Interviewer: What surface does this nanobody cover on its target, a probable nicotinate-nucleotide adenylyltransferase from Prevotellaceae?

Target: MKPSSTPPQTHHIGIFGGSFNPVHLGHIALAKQLLEQTYLEEIWFVVSPLNPFKKEACDLLDNEKRLELTRLSLENEPGLIVSDFEFHLPKPSYTYRTLCELSATYPDKDFTLIMGADNWLSFAHWDHHEDILCRYPIMVYPRPHHIVDPATLPPHVTLTNTPLYPFNSTDIRHCIRQGMPIRSMVKPEIEAKVVDYYRQLFQQQGQ

Starting nanobody: QVQLVESGGGLVQPGRSLRLSCAASGYDIELAYLAWYRQAPGKQRELVASIVLGGRTKYADSVKGRFTISRDNGKNTVYLQMNSLKPEDTAVYYCNVKRGKYWGQGTQVTVSS

Predicted starting complex, target first:
Amino acid sequence: MKPSSTPPQTHHIGIFGGSFNPVHLGHIALAKQLLEQTYLEEIWFVVSPLNPFKKEACDLLDNEKRLELTRLSLENEPGLIVSDFEFHLPKPSYTYRTLCELSATYPDKDFTLIMGADNWLSFAHWDHHEDILCRYPIMVYPRPHHIVDPATLPPHVTLTNTPLYPFNSTDIRHCIRQGMPIRSMVKPEIEAKVVDYYRQLFQQQGQ
Amino acid sequence: QVQLVESGGGLVQPGRSLRLSCAASGYDIELAYLAWYRQAPGKQRELVASIVLGGRTKYADSVKGRFTISRDNGKNTVYLQMNSLKPEDTAVYYCNVKRGKYWGQGTQVTVSS
Repeated sequence: MKPSSTPPQTHHIGIFGGSFNPVHLGHIALAKQLLEQTYLEEIWFVVSPLNPFKKEACDLLDNEKRLELTRLSLENEPGLIVSDFEFHLPKPSYTYRTLCELSATYPDKDFTLIMGADNWLSFAHWDHHEDILCRYPIMVYPRPHHIVDPATLPPHVTLTNTPLYPFNSTDIRHCIRQGMPIRSMVKPEIEAKVVDYYRQLFQQQGQ
Repeated sequence: QVQLVESGGGLVQPGRSLRLSCAASGYDIELAYLAWYRQAPGKQRELVASIVLGGRTKYADSVKGRFTISRDNGKNTVYLQMNSLKPEDTAVYYCNVKRGKYWGQGTQVTVSS
């Protein structure tokens, strides 16, 4: 039941899914550029839950800690919102399921999928990728070594004009393993927690 | 510096058509929220039409079926085709790029016999 007599408003929301392991300044700078350059009013950082069936996830920080670090990083960033929406979906979860459930839960919102060029180049292998293309606009941001020719893009898919950001979560985790500083790679508000959480994780796994 | 220049307004008789143009510089419109607003004397500025990526448009109920918003990314220009004009369409029409942020100076449209 919808008790409101107010006309519904359409809000354009970008869905930026990822492990955020951890979130870094590149993620935030990219999202801020997208808010400035596009019709998006908000960007939701939808944190992906740990998939217990993947062995490659041995250095993946716990779901609640990744959510916390992301929330703290976005605390003073207007229009950038952290979301645990995928935590509450049946596993395994895939992007099309997430988008369908978001649309059902928020019928007054217009969702746009945000993905990197690396993901776009493998997009044809995604579950229900044709249904995603049919229903959702896609913004593809550039990534090093992953060239997307704009002339090849379907009508509702666009390559953004955003800079290449020299940050990645793998480099951050590597720095922590080596005892190297990460001060310029993450928000100052989360730096100490990132170091502590990943040190604990690595000690537990490397005993 | 973002600049928006509207053109195409004027005095027309009821039932006639006008095409408004808004040329943008300093901002790429391809992925932007693009809109036309209008403000009649003594009234608040109101949304007339908007367009976003993929040709997704919205129109005020009072103009549906008569007005069409469009864009030409190559010319970095947004348009408003206004057909079957009525006296109540009389207003200053404003181009808006980036929902509420960048505005043109407006172009007067007067529909009168």

Designer: It covers a helix end and the following loop, Leu35 to Glu41, plus nearby strands and loops. Numbering is sequential along each chain. All structures and outcomes here are computed, and only experiments could confirm them.

Interviewer: Take A32W with R56H. The binder's Ala32 grazes target residues Gln37 to Tyr39, while its Arg56 hydrogen-bonds to Tyr39, pairs with Asp110 and rests on Pro137.

Designer: Computed binding drops sharply, with no reliable pose. Tryptophan may crowd the loop, and histidine lacks arginine's reach.

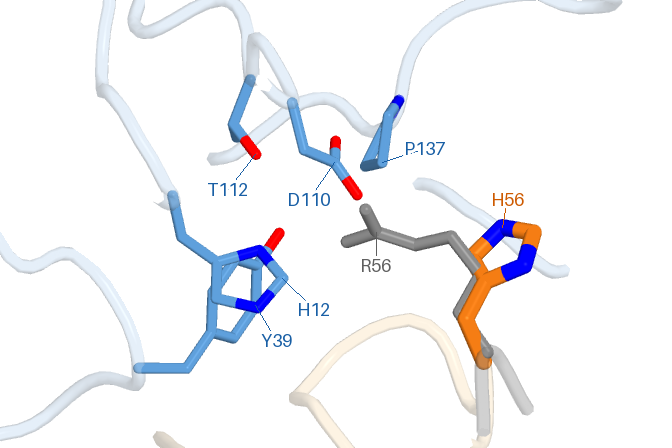
R56H overlaid on the earlier pose near target Tyr39, Asp110 and Pro137, with the old side chain gray, the new orange and the target blue. The close-ups each come from a single predicted structure, whose polar contacts are dashed; some don't hold up in repeat predictions, and the text doesn't count them.

Interviewer: And Y27W with R56D? The binder's Tyr27 hydrogen-bonds to the target's Glu36 backbone and leans on Gln37.

Designer: This variant ranks far lower and has no dependable pose. Tryptophan lacks the hydroxyl, and aspartate may repel the target's Asp110.

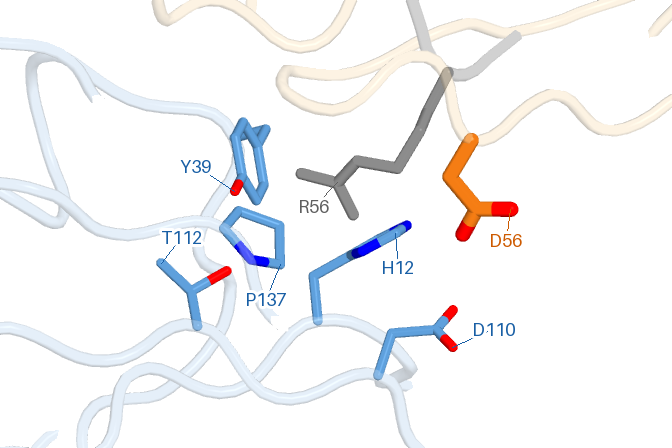
R56D near target Tyr39, Asp110 and Pro137.

Interviewer: What about Y27G with G54D? The binder's Gly54 just brushes target His156.

Designer: They are predicted to weaken binding greatly, leaving the placement uncertain. Losing the tyrosine side chain could explain it, though the aspartate may contribute.

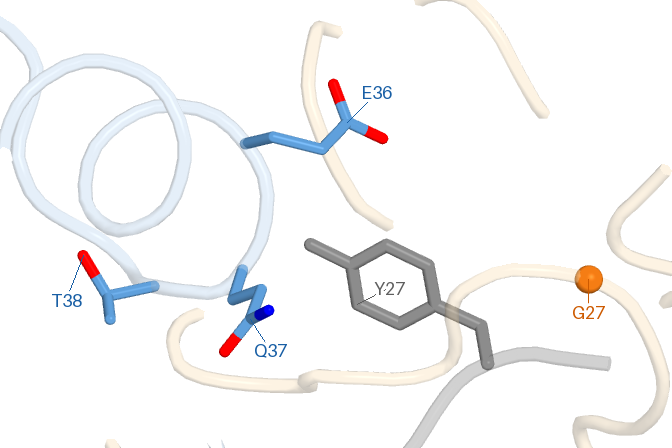
Y27G overlaid on the earlier pose beside target Glu36, Gln37 and Thr38.

Interviewer: Y33F with K98Q? The binder's Tyr33 lies against target Tyr39; its Lys98 bonds to Leu35's backbone and touches Glu36.

Designer: Computed binding goes down, without a trustworthy pose. Helix ends like this expose carbonyls, which may prefer lysine's positive charge to neutral glutamine.

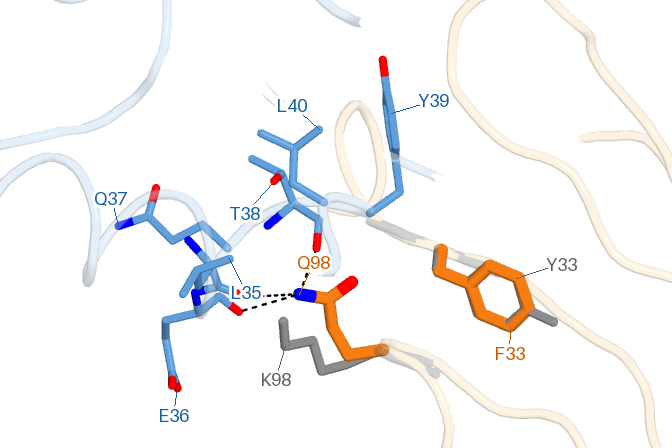
K98Q and Y33F beside target Leu35 through Leu40.

Interviewer: How about A32G, L34P, G54E and R99K? The binder's Leu34 has no steady contact, and its Arg99 forms a salt bridge with target Glu41.

Designer: That ranks lower, with no clear pose. Proline may distort the strand supporting CDR1, but no swap is isolated.

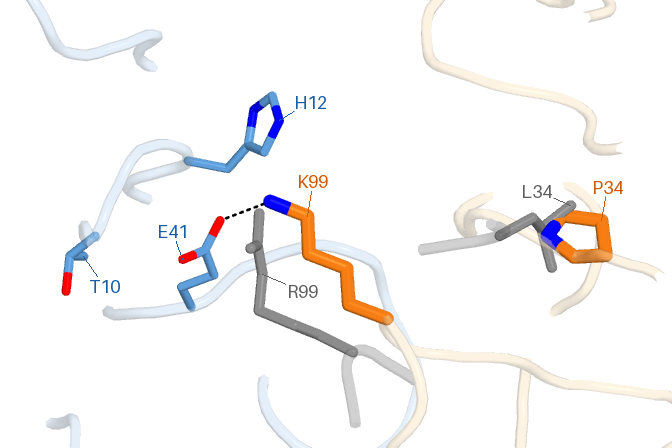
R99K and L34P with target Thr10, His12 and Glu41.

Interviewer: L31Q with V52I? The binder's Leu31 touches target Thr38, Thr158 and Thr160, and bonds backbone to backbone with Tyr39. Its Val52 touches His12 and Tyr39.

Designer: The pair is predicted to strengthen binding and becomes the working design. Gln31 keeps the backbone bond, loses Thr160 and hydrogen-bonds to the target's Leu159 backbone. Ile52 touches only Tyr39, and the binder's Lys98 gains bonds to the Thr38 and Leu40 backbones. Glutamine's amide may suit the exposed backbone here, though isoleucine could share the credit.

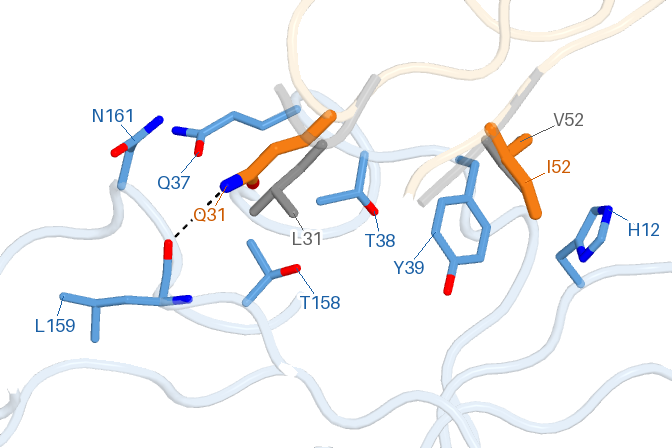
L31Q and V52I among target His12, Thr38, Tyr39 and Leu159.

Interviewer: Then Q31L with L34I, replacing that glutamine and the noncontacting leucine?

Designer: It ranks far lower. The bond to target Leu159 disappears, as does the binder's Lys98 bond to Leu40. That suggests the amide matters, although Ile34, still without target contact, might disturb the nanobody's core.

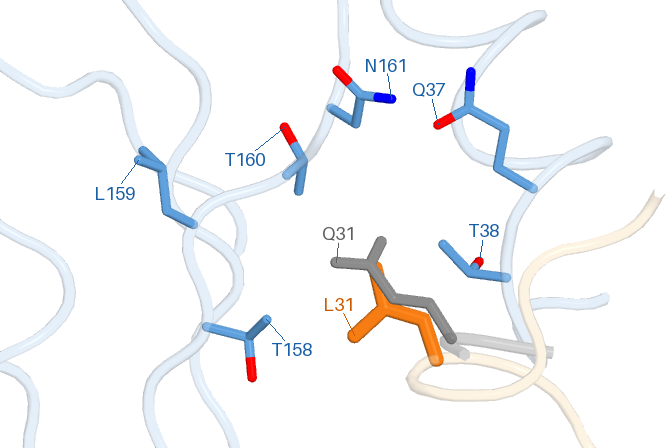
Q31L near target Thr38, Thr158 and Leu159.

Interviewer: A32G, L53F, G54Y and R56E? The binder's Leu53 touches target Tyr39 and Thr158, Gly54 skims Pro155 and His156, and Arg56 pairs with Asp110.

Designer: Computed binding falls steeply, and no pose is convincing. The added rings may crowd CDR2, while glutamate could repel Asp110.

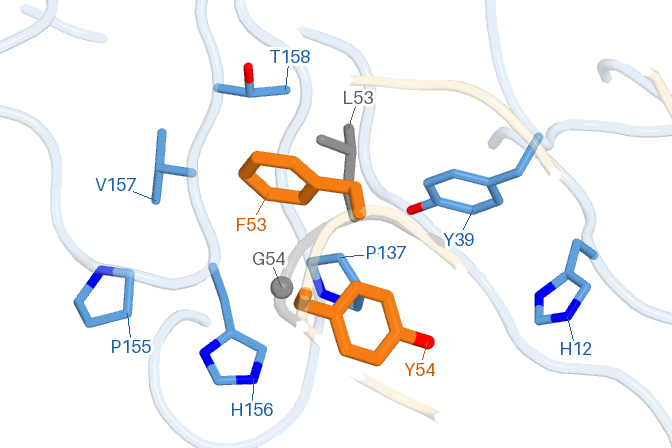
L53F and G54Y near target Tyr39, Pro155, His156 and Thr158.

Interviewer: Consider A32S, G54P, G55L and R99K. The binder's Gly55 has no regular contact; its Arg99 now bonds to target Gln9 and Thr10 besides Glu41.

Designer: This variant is predicted to bind more tightly, so all four swaps carry forward. The pose shifts. Leu55 meets target Pro155, Lys99 keeps only Glu41, and Ser32 and Pro54 make glancing contact. The binder's Leu53 moves from Thr158 to Pro137, and its Arg45 and Trp103 reach Pro3, while Arg56 loses Asp110 and Lys58 loses Thr10. New nonpolar packing and a stiffer CDR2 may outweigh those losses.

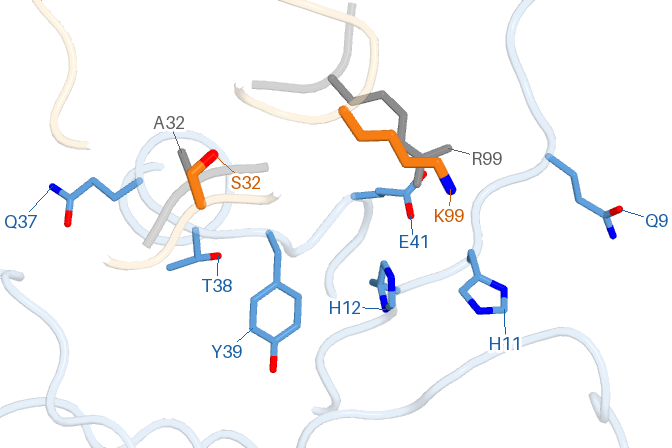
R99K and A32S near target Gln9, Tyr39 and Glu41.

Interviewer: Q31T with K99S? The binder's Gln31 holds target Leu159, and its Lys99 holds Glu41.

Designer: Computed binding goes down heavily, with no credible pose. Both replacements are probably too short for those partners, and serine has no charge.

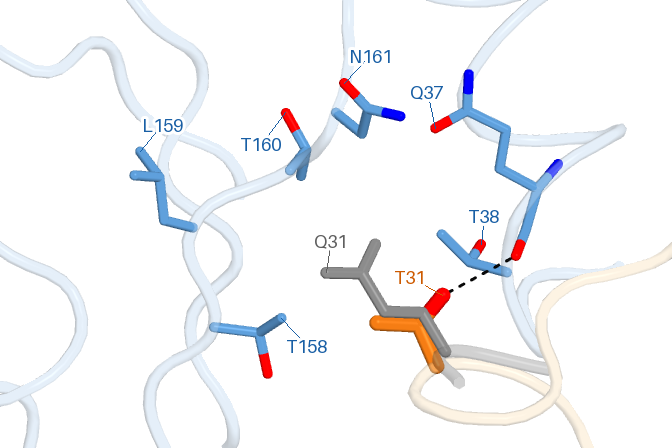
Q31T near target Thr38, Leu159 and Thr160.

Interviewer: S32R, I52L, L55Y and Y102D? The binder's Ser32 skims the target loop, Ile52 touches Tyr39, Leu55 touches Pro155, and Tyr102 hydrogen-bonds to Glu36.

Designer: The variant ranks far lower, its placement unresolved. Arginine may not fit against the loop, and aspartate may repel Glu36.

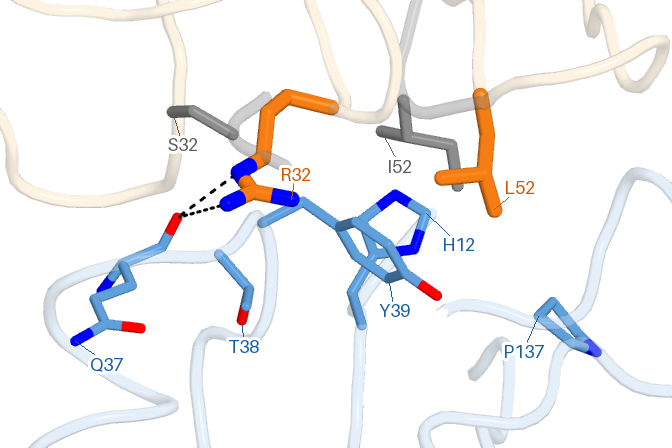
S32R and I52L near target His12, Gln37 and Tyr39.

Interviewer: D28I with K101R? The binder's Asp28 grazes target Asn161, and its Lys101 forms a salt bridge with Glu36.

Designer: Computed binding goes up, making this the working design. Arg101 keeps the salt bridge, and Ile28 has no lasting contact. The contacts don't explain the gain.

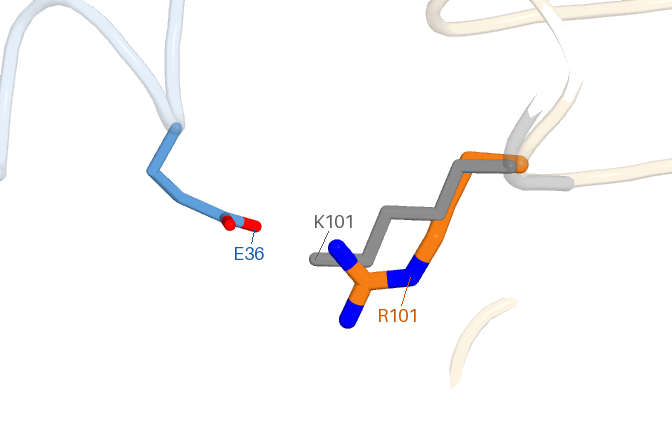
K101R beside target Glu36.

Interviewer: Y27P with Y33F? The binder's Tyr27 bonds to and rests on target Glu36, while its Tyr33 meets Tyr39.

Designer: Together they are predicted to weaken binding substantially. Pro27 loses touch with the target, and the binder's Lys98 trades Leu40's backbone for Glu36's. Phe33 keeps Tyr39 and adds His12. Losing Tyr27 seems the likelier cause, although Y33F also appears in an earlier lower-ranked variant.

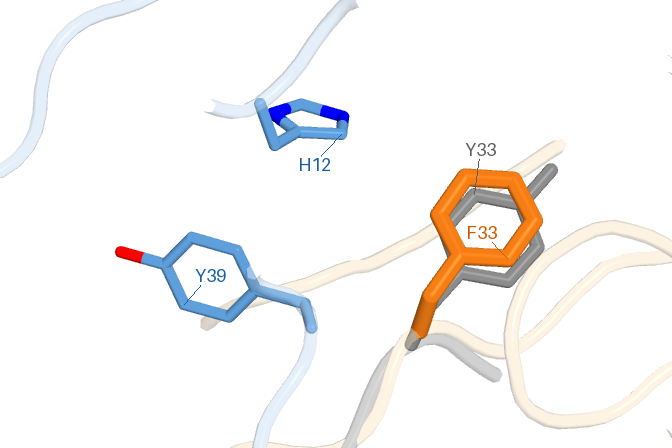
Y33F beside target His12 and Tyr39.

Interviewer: S32Y, Y33K, I52N and K58F? The first three binder positions border target Tyr39; Lys58 now has no stable partner.

Designer: That ranks much lower and yields no reliable pose. Polar replacements may spoil the packing around Tyr39, and position 32 may lack room for a ring.

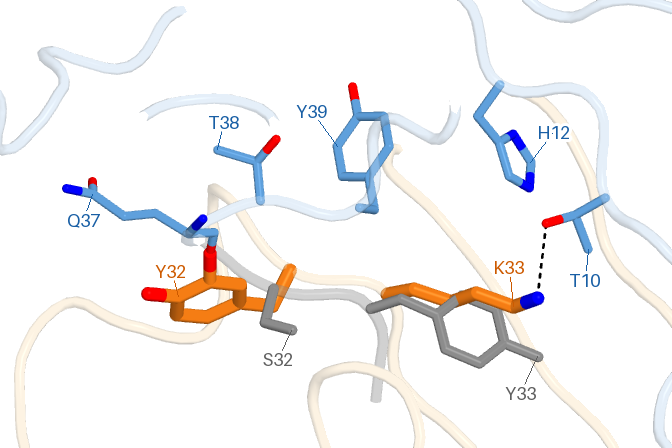
S32Y and Y33K near target His12, Thr38 and Tyr39.

Interviewer: Q31G with K99S, at the binder's contacts with target Leu159 and Glu41?

Designer: Predicted binding is far weaker and the pose uncertain. Losing the amide and the charge together probably matters, but their shares are unknown.

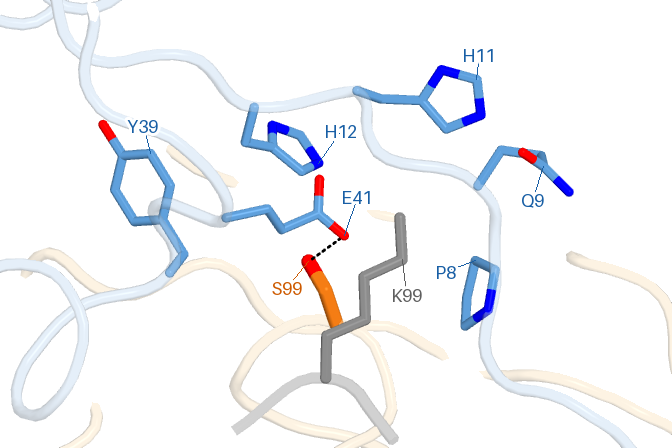
K99S near target Gln9, His12 and Glu41.

Interviewer: Q31I with S32G, where the binder meets target Thr38 and Leu159?

Designer: Computed binding plunges, again without a clear pose. Lys99 remains this time, which points toward the lost glutamine, though glycine could also loosen CDR1.

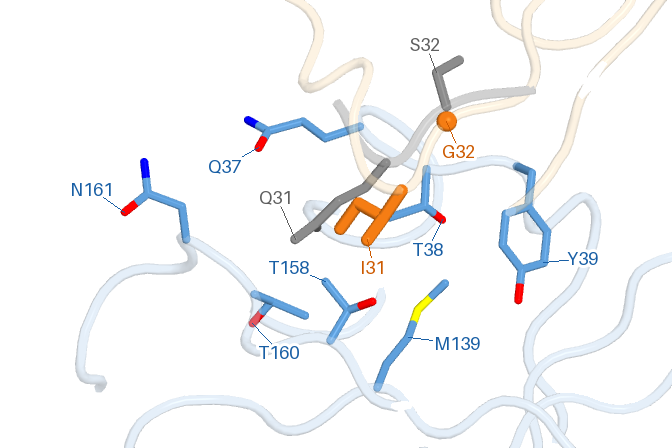
Q31I and S32G near target Thr38, Tyr39 and Thr160.

Interviewer: Y33R with L53M? Both binder residues touch target Tyr39, and Leu53 also touches Pro137.

Designer: It ranks lower. Both replacements keep those contacts, and Met53 adds target His156, so contacts alone don't explain the decline. Flexible chains may fit less snugly.

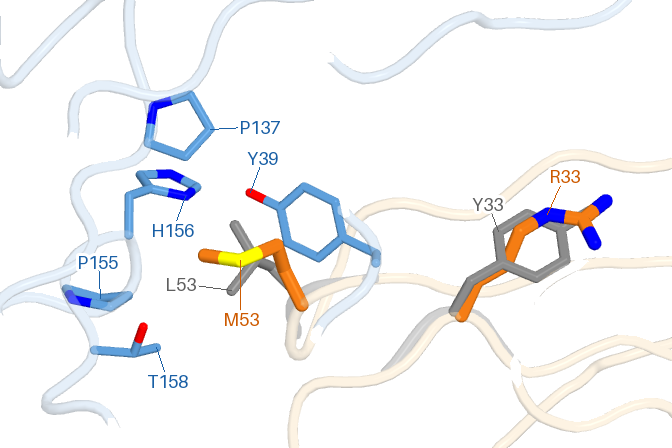
L53M and Y33R near target Tyr39, Pro137 and His156.

Interviewer: Which design comes out best?

Designer: The one carrying D28I, L31Q, A32S, V52I, G54P, G55L, R99K and K101R. It is predicted to bind far more tightly than the start, with a confidently modelled interface.

Its sequence: QVQLVESGGGLVQPGRSLRLSCAASGYIIEQSYLAWYRQAPGKQRELVASIILPLRTKYADSVKGRFTISRDNGKNTVYLQMNSLKPEDTAVYYCNVKKGRYWGQGTQVTVSS

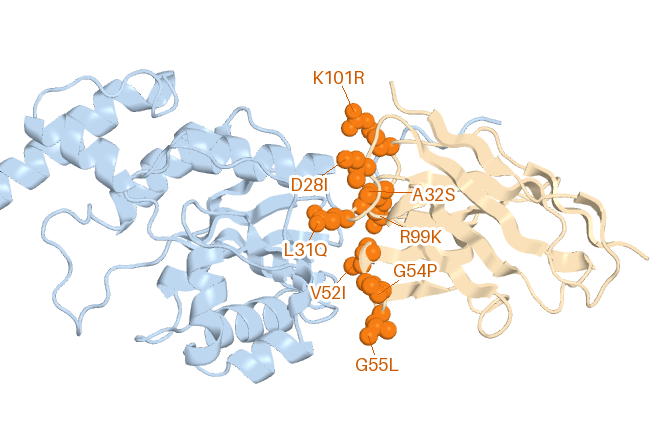
The final complex, target pale blue and binder pale orange, with side chains that differ from the start as orange spheres.

Interviewer: What does this target want from a binder?

Designer: The predictions favor hydrogen bonds to exposed target backbone: from the binder's Tyr27 to Glu36, Gln31 to Tyr39 and Leu159, Lys98 to Leu35, Thr38 and Leu40, and Arg56 to Arg135. They favor aromatic and branched nonpolar side chains at binder positions 33, 52 and 53 around the target's Tyr39, and positive charges at 99 and 101 facing its Glu41 and Glu36.

Because the swaps come in groups, the warnings are inferences: avoid bulk at binder position 32, acids at 56 or 102, and giving up Tyr27, Gln31 or the charges at 98 and 99.